An exposed phenylalanine on a loop, flanked in the binding site by a histidine and a run of small polar residues, marked the surface addressed on the target, an FHA domain-containing protein from Alkalispirochaeta. The binder was a helical minibinder of 85 residues. The structures and binding effects described here were all predicted by computation, and none was measured.

Target sequence: MRERKNLFSQDTFISGGDDDLVIQKAATIRCGLKPLLEAHGKSKALSRKSIGIGRDKHNGVIIADPQVSKFHAIITFKKGDAFIKDTGSTNGTLVNGEKLPTNKPRLLKDQDLVIVGTTRLTIRY

Starting binder sequence: SPEEEREELIESVVEDVSLFMENVFEDEGKEPSEEDLRRMRRIIRRVARKVGPDNQKYVMAFMVKYFEGKADEDDIGFARKVFEQ

Modelled complex:
Amino acid sequence: MRERKNLFSQDTFISGGDDDLVIQKAATIRCGLKPLLEAHGKSKALSRKSIGIGRDKHNGVIIADPQVSKFHAIITFKKGDAFIKDTGSTNGTLVNGEKLPTNKPRLLKDQDLVIVGTTRLTIRY
Amino acid sequence: SPEEEREELIESVVEDVSLFMENVFEDEGKEPSEEDLRRMRRIIRRVARKVGPDNQKYVMAFMVKYFEGKADEDDIGFARKVFEQ
């Protein structure tokens, strides 16, 4: 029991292998009051206030790019605005060609181009 | 002051990682108690202080692995170094 206990629940934890949208090369993040991730002819609601971006399956935006960190960045949605913050990624986060400082939120504007690794995330409002 | 700025950055990491972990719990159908959430935030803060506010990804990786009980030897070694510093 004690060896298997974790902080928050039972030690058995099954991560979903659902039909999650996994990004390859490019996607669009539609911001506003009902944000969406659009890629590969599919869309996924981004209904949480804070959305992780990275290779790890626990992110809301999952990217199959070896140059993207497991926990690369976070997007926070607030009153129709979107803010991106690099969370200490290995290769950095670019917005319109400018590398973000780590751990400092940046307001995203319509038509911003976010590059993580070799993956392009186009921002639309 | 620089000390106040660092503390503010640490608290922003605590807030971000707490929200991230709450999303993980919700996706798994878990409903942690208030006591679980307070303990979680204390651990997030301790780890964030040890690794620094610029290393939020390590805090997130630690919390996910620790919560899932899936820490491997590299994760345990990282955690040991963090808590021993």

In the starting model, the binder's first and third helices met that phenylalanine, F71, and the target's H58 through F20, V24, K57, M60, A61 and V64. Binder D16 formed a salt bridge with target K85, and the backbone of binder Q56 and K57 was hydrogen-bonded to that of target T87. Each trial was built on and compared with the parent, the best design up to that point. Substitutions always refer to the binder.

Trial 1 made D54Q in the loop before the third helix, where the aspartate rested against target T102. Predicted affinity was essentially unchanged, and the parent was retained. The glutamine only grazed target T87, G88 and T102, while binder S12 gained a hydrogen bond to target K85. Neither the charge at position 54 nor its packing appeared to matter much.

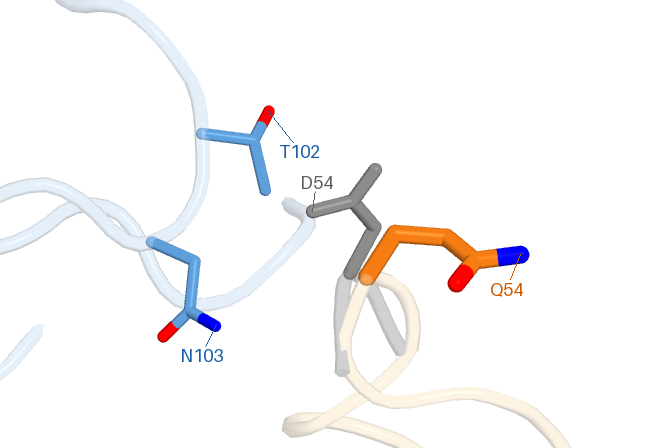
D54Q near target T102 and N103, with the old side chain in gray, the new one in orange and target residues in blue. Here and below, any dashes link polar atoms that lie close in one sampled model; some don't hold up in repeat predictions, and the text doesn't count them.

Trial 2 reversed a charge in the first helix with E26K, replacing a glutamate that lay along target R48 and formed a salt bridge with it. The variant was predicted to bind about as tightly as the parent and was not kept. The lysine still leaned on R48 despite their like charges, which suggested that this pairing contributed little, as is common for salt bridges exposed to water.

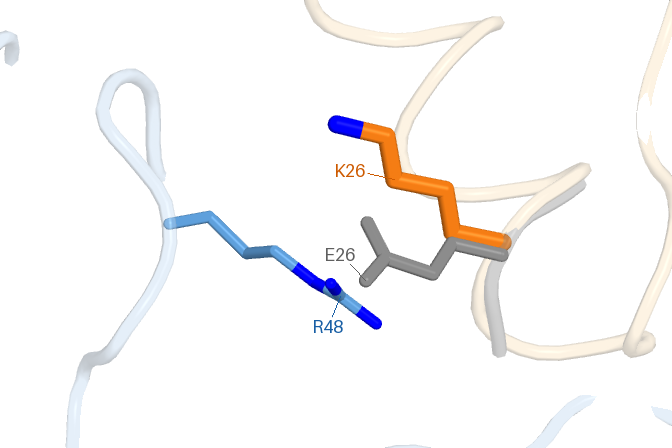
E26K beside target R48.

In trial 3, L19Y replaced a first-helix leucine that sat against target S50. Predicted affinity fell, so the leucine stayed. The tyrosine contacted both K49 and S50 of the target, but a large, rigid ring may have been an awkward fit against this polar loop.

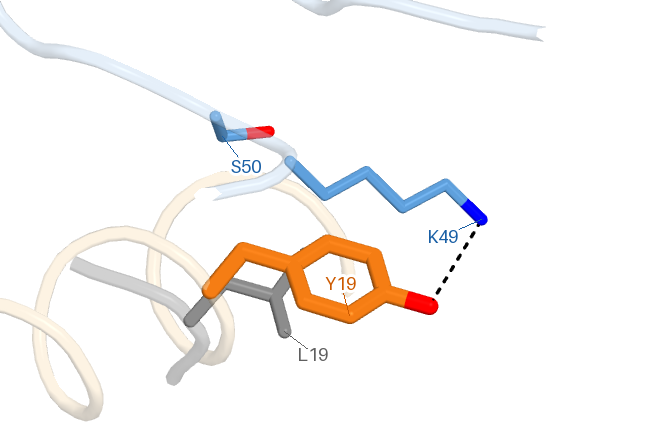
L19Y with target K49 and S50.

Trial 4 tested Y66L in the third helix, where the tyrosine had no consistent contact with the target. This design was predicted to bind more tightly and became the parent. The leucine made no consistent contact either, although binder E68 now packed against target H58 as well as hydrogen-bonding to it. Any benefit was probably indirect, perhaps through the seating of the third helix.

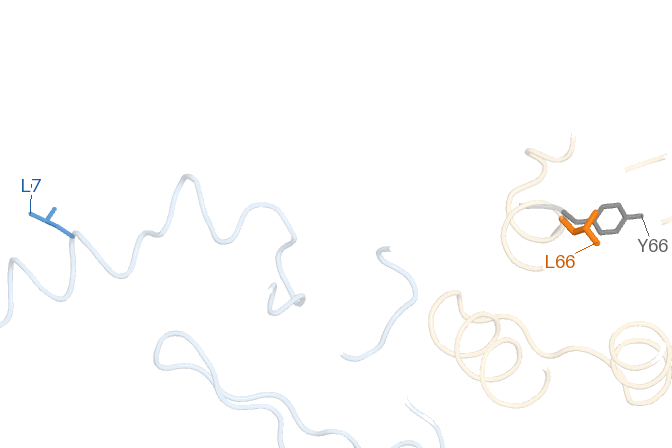
Y66L with target L7.

Trial 5 returned to the leucine on target S50 with L19M. Predicted affinity rose, and the methionine was carried forward. It packed against T76, on a target strand. Nearby, binder E22 gained a salt bridge to target K49 and binder N23 gained hydrogen bonds to target S47 and S50, while N23 and E26 gave up contacts with target R48. A flexible, unbranched side chain probably settled here more easily than leucine or tyrosine.

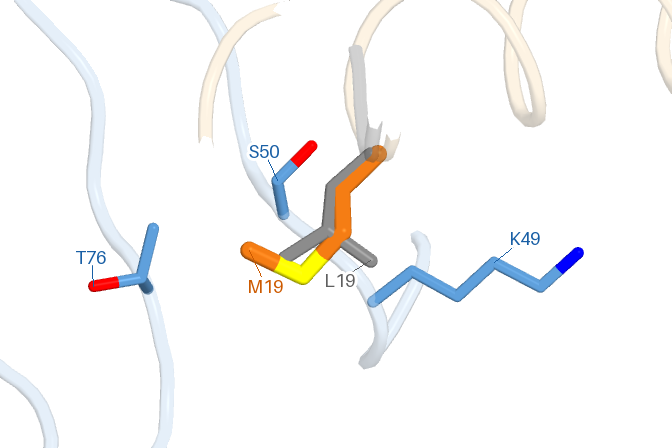
L19M with target K49, S50 and T76, the old binder overlaid on the new pose.

Trial 6 introduced L9I at a first-helix position that only brushed target N103. The variant was predicted to bind more weakly and was discarded. The isoleucine packed on N103, but the binder's E22 and N23 lost their newly acquired bonds, and N23 returned to target R48. Isoleucine branches next to the backbone and suits a helix less well than leucine, which may have outweighed the added contact.

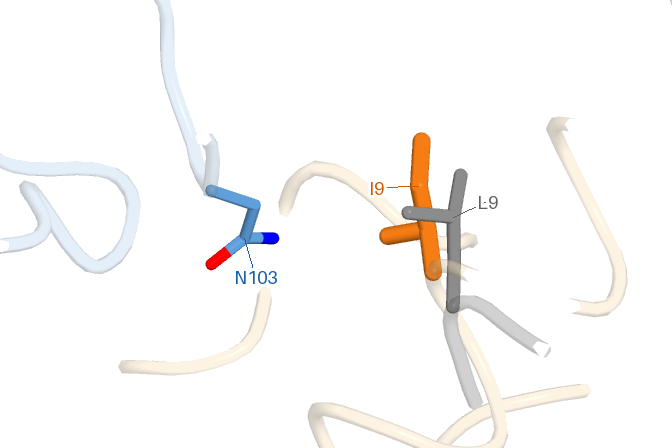
L9I beside target N103.

Trial 7 combined Q56V+A61I in the third helix. The glutamine had hydrogen-bonded to target K85 and held target T87 through packing and a backbone hydrogen bond, and the alanine had rested on target F71. Predicted affinity fell sharply, and neither substitution was kept. The pose shifted: V56 touched target T87 and N103 but made neither hydrogen bond, I61 remained on F71, and binder F20 lost its contact with target G52. Crowding at position 61 or disturbance of the backbone at 56 could each have been responsible, since neither substitution was tested alone.

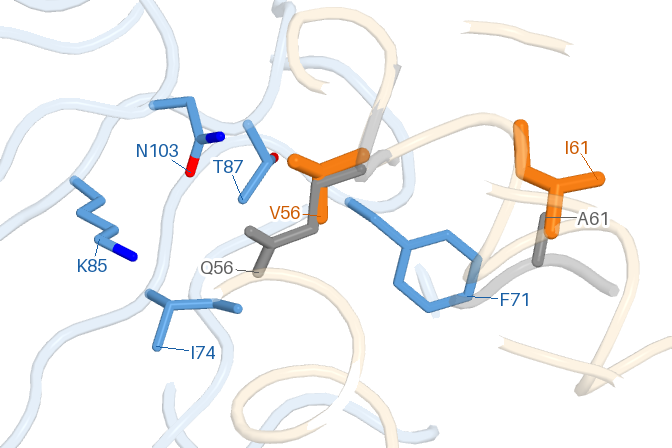
Q56V+A61I among target F71, I74, K85, T87 and N103.

In trial 8, K57V replaced a lysine near the start of the third helix that packed on target F71 and G88 and hydrogen-bonded to target T87, G88 and T90. Predicted affinity held level, and the parent stood. The valine lost the bonds to G88 and T90 but packed on F71, T87 and G88 and preserved the backbone bond to T87. Nonpolar packing and the main chain thus seemed more important than the lysine's amine. The bonds from binder E22 and N23 disappeared again, this time without evident cost.

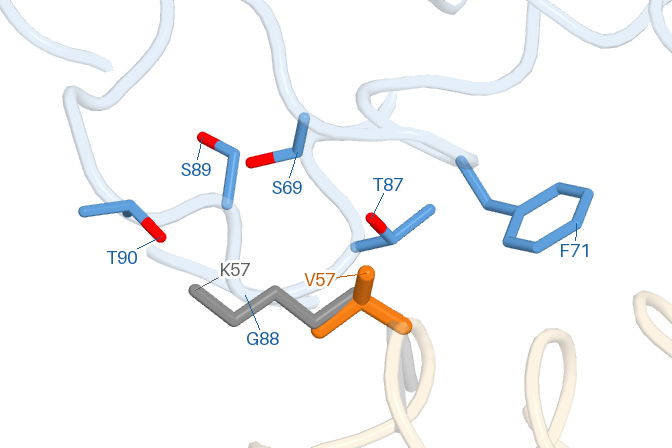
K57V against target F71 and the loop from T87 to T90.

Trial 9 placed E28L at the end of the first helix, where the glutamate lay against target I14. Weaker binding was predicted, and the variant was dropped. The leucine found no lasting partner, the pose moved, and binder F20 lost its packing on target G52. The nonpolar side chain apparently gained nothing here, though its own contacts did not explain the shift.

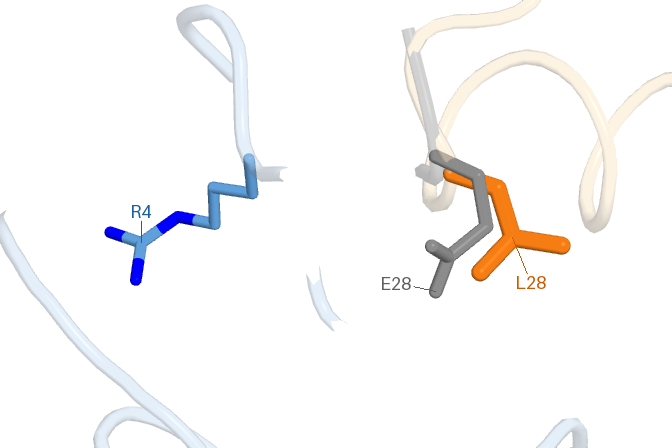
E28L with target R4, the old binder overlaid on the new pose.

Trial 10 exchanged the same glutamate, on target I14, for lysine with E28K. This made no appreciable difference to predicted affinity, and the parent was unchanged. The lysine only skimmed target I14 and G16, and binder E26 lost a salt bridge to target K49. Position 28 evidently did not need a negative charge.

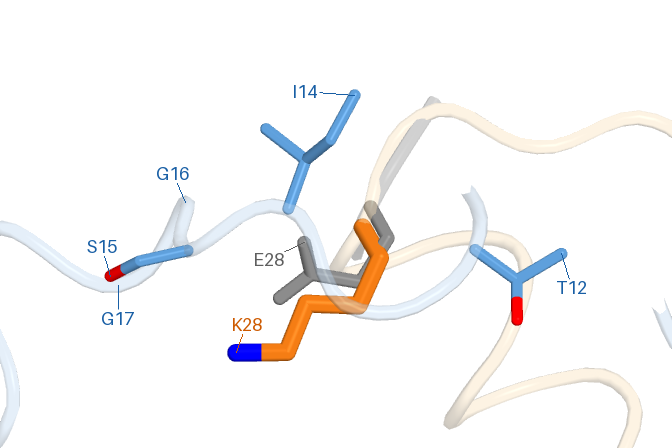
E28K near target T12, I14, S15, G16 and G17.

Trial 11 paired E28A+E35D, shortening the glutamate on target I14 and a second-helix glutamate with no regular target contact. The pair was predicted to bind much like the parent and was not adopted. A28 made only fleeting contact with target F13, and D35 stayed out of the interface. The packing on I14 therefore looked dispensable, so its loss was unlikely to explain the E28L result.

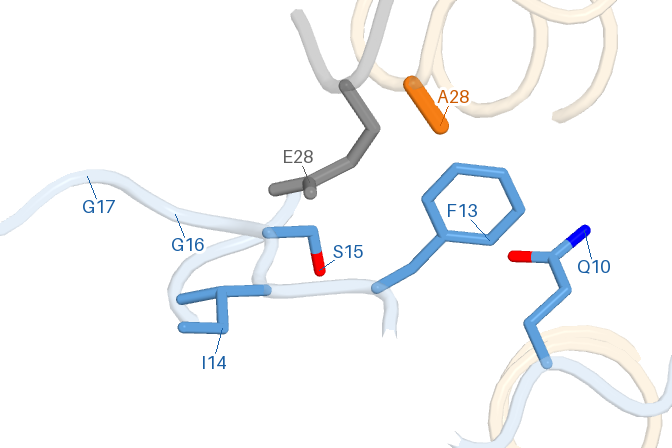
E28A near target Q10, F13 and I14.

In trial 12, D16Q neutralized the first-helix aspartate that packed on target I74 and formed the salt bridge with target K85. Predicted affinity dropped, and the aspartate was retained. The glutamine still touched I74 but offered K85 only a neutral hydrogen bond, and binder F20 lost its contact with target G52. In contrast to the pairing with target R48, this charge interaction appeared to matter, possibly because neighboring nonpolar groups partly sheltered it from water.

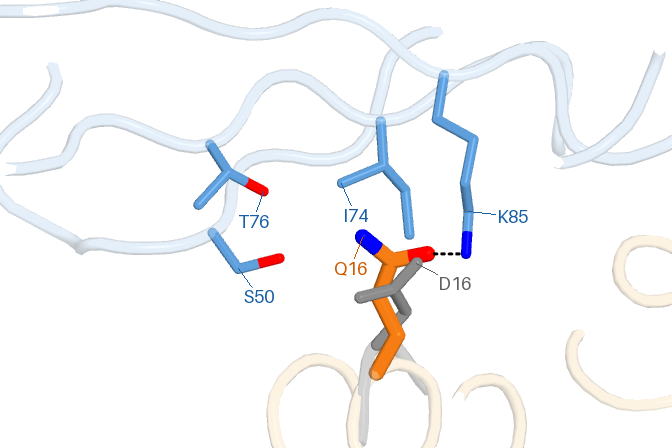
D16Q with target S50, I74, T76 and K85.

Trial 13 made M21R+L66N. The first-helix methionine had no persistent target contact, while the third-helix leucine packed on target F8 in the current parent. The design was predicted to bind far more weakly and was rejected. No reliable pose emerged, so new contacts could not be assigned. Replacing two nonpolar residues with polar ones may have disrupted the binder's own packing or its contact with F8, but their separate effects were unknown.

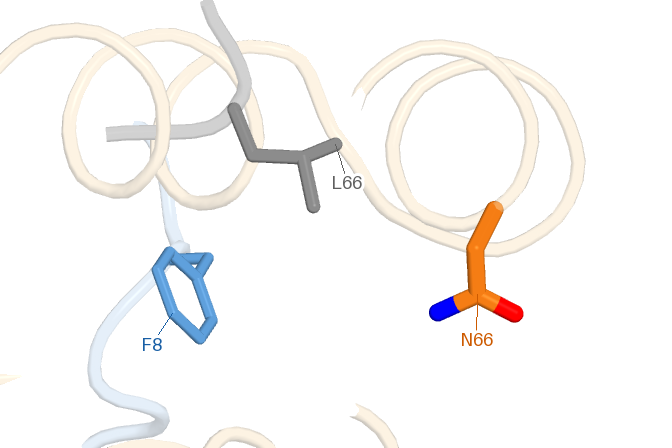
L66N with target F8, the variant overlaid on the earlier design's pose.

Trial 14 examined F83I in the fourth helix, at a phenylalanine with no sustained target contact. Predicted affinity stayed about the same, as did the parent. The isoleucine also lay outside the interface, and one nonpolar side chain seemed to serve as well as the other.

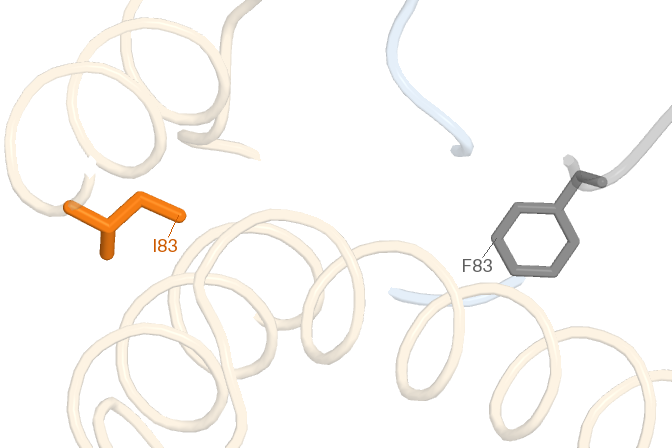
F83I, with the old binder overlaid on the new pose and no target residue close enough to be drawn.

Trial 15 joined E28S+Q56M, replacing the glutamate on target I14 and the glutamine that engaged target K85 and T87. Tighter binding was predicted, and both substitutions passed into the new parent. S28 had no stable contact. M56 gave up the hydrogen bond to K85 but kept both the packing and the backbone bond with T87. An unbranched side chain may have preserved a backbone geometry that was lost in the valine-containing variant, although the gain could not be assigned to either substitution alone.

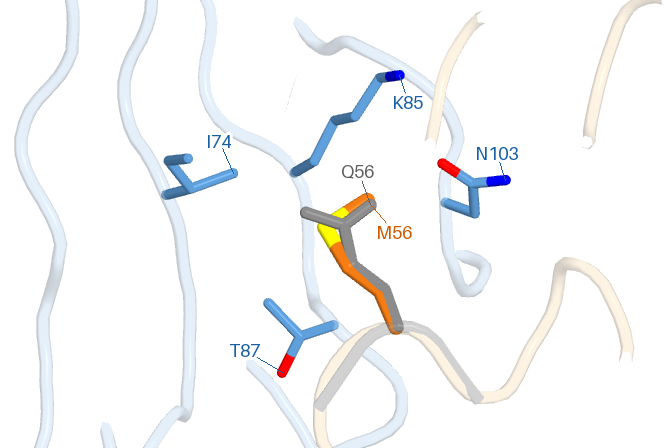
Q56M with target I74, K85, T87 and N103.

Trial 16 combined D54M+K57P. The loop aspartate had rested on target T102, and the lysine had packed on target F71, T87 and G88 while hydrogen-bonding to the backbone of the latter two. Predicted affinity fell steeply, and the parent was kept. M54 still touched T102, but P57 lost F71 and both hydrogen bonds. The backbone bonds from binder M56 to target T87 and from binder P53 to target N103 also vanished. Proline has no amide hydrogen to donate and restricts the main chain, making it the likelier cause, particularly as both positions had tolerated other substitutions.

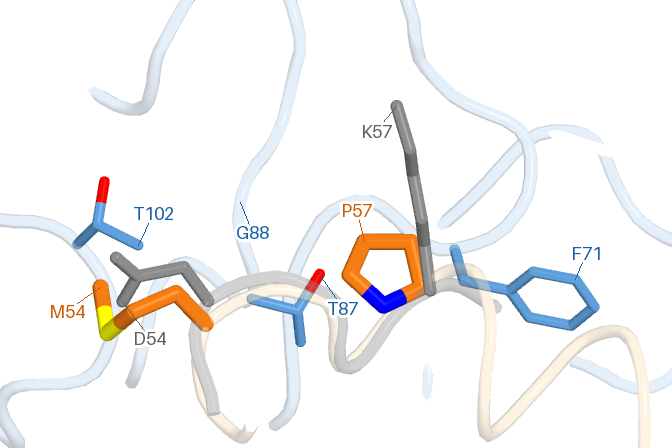
D54M+K57P with target F71, T87, G88 and T102, the old binder overlaid on the new pose.

Trial 17 tested S12Q+E68D. The first-helix serine lay at the fringe of target K85 and N103, and the third-helix glutamate both packed on and hydrogen-bonded to target H58. No clear change in affinity was predicted, and the pair was not carried forward. Q12 made only glancing contact with K85, and D68 kept the hydrogen bond without the packing, suggesting that either acid could serve H58.

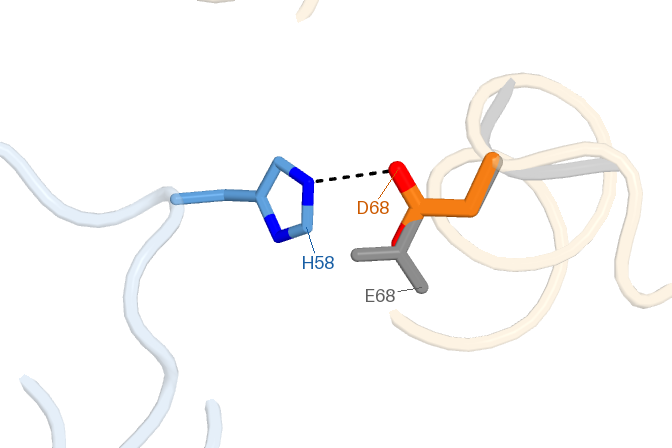
E68D beside target H58, the old binder overlaid on the new pose.

The best design overall came from trial 15 and carried L19M+E28S+Q56M+Y66L. It was predicted to bind far more tightly than the starting design, with a confidently modelled interface.

Final binder sequence: SPEEEREELIESVVEDVSMFMENVFEDSGKEPSEEDLRRMRRIIRRVARKVGPDNMKYVMAFMVKLFEGKADEDDIGFARKVFEQ

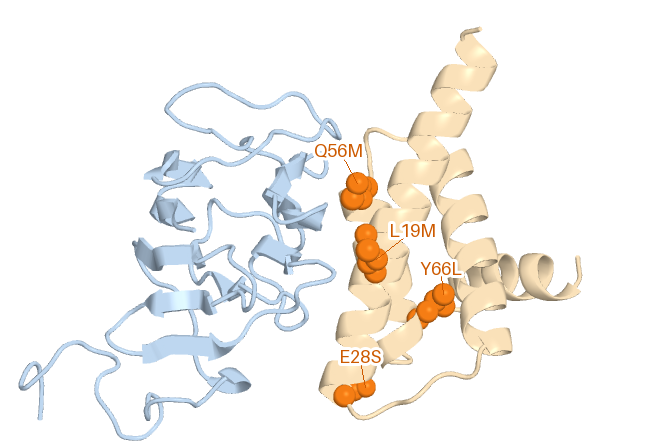
The whole final complex, with the target in pale blue, the binder in pale orange and side chains that differ from the start as orange spheres.

The predictions favored a binder that covered target F71 and H58 with nonpolar side chains, supplied by F20, V24, M60, A61 and V64, with an acid at position 68 to hydrogen-bond to H58. They also favored intact backbone bonds from binder positions 56 and 57 to target T87. Methionine at 56 and lysine or valine at 57 supported that pairing, and both variants that broke it were predicted to bind far more weakly. Elsewhere, the preferred residues were aspartate at 16 opposite target K85, methionine at 19 against target T76, and leucine at 66. Charge at binder positions 26, 28 and 54 mattered little, and the polar contacts with target S47 to S50 could rearrange without a clear penalty.

The predictions disfavored tyrosine at binder position 19, isoleucine at 9, leucine at 28 and glutamine at 16. The largest predicted losses came with pairs of substitutions: branched residues at 56 and 61, polar residues at 21 and 66, and proline at 57 alongside methionine at 54.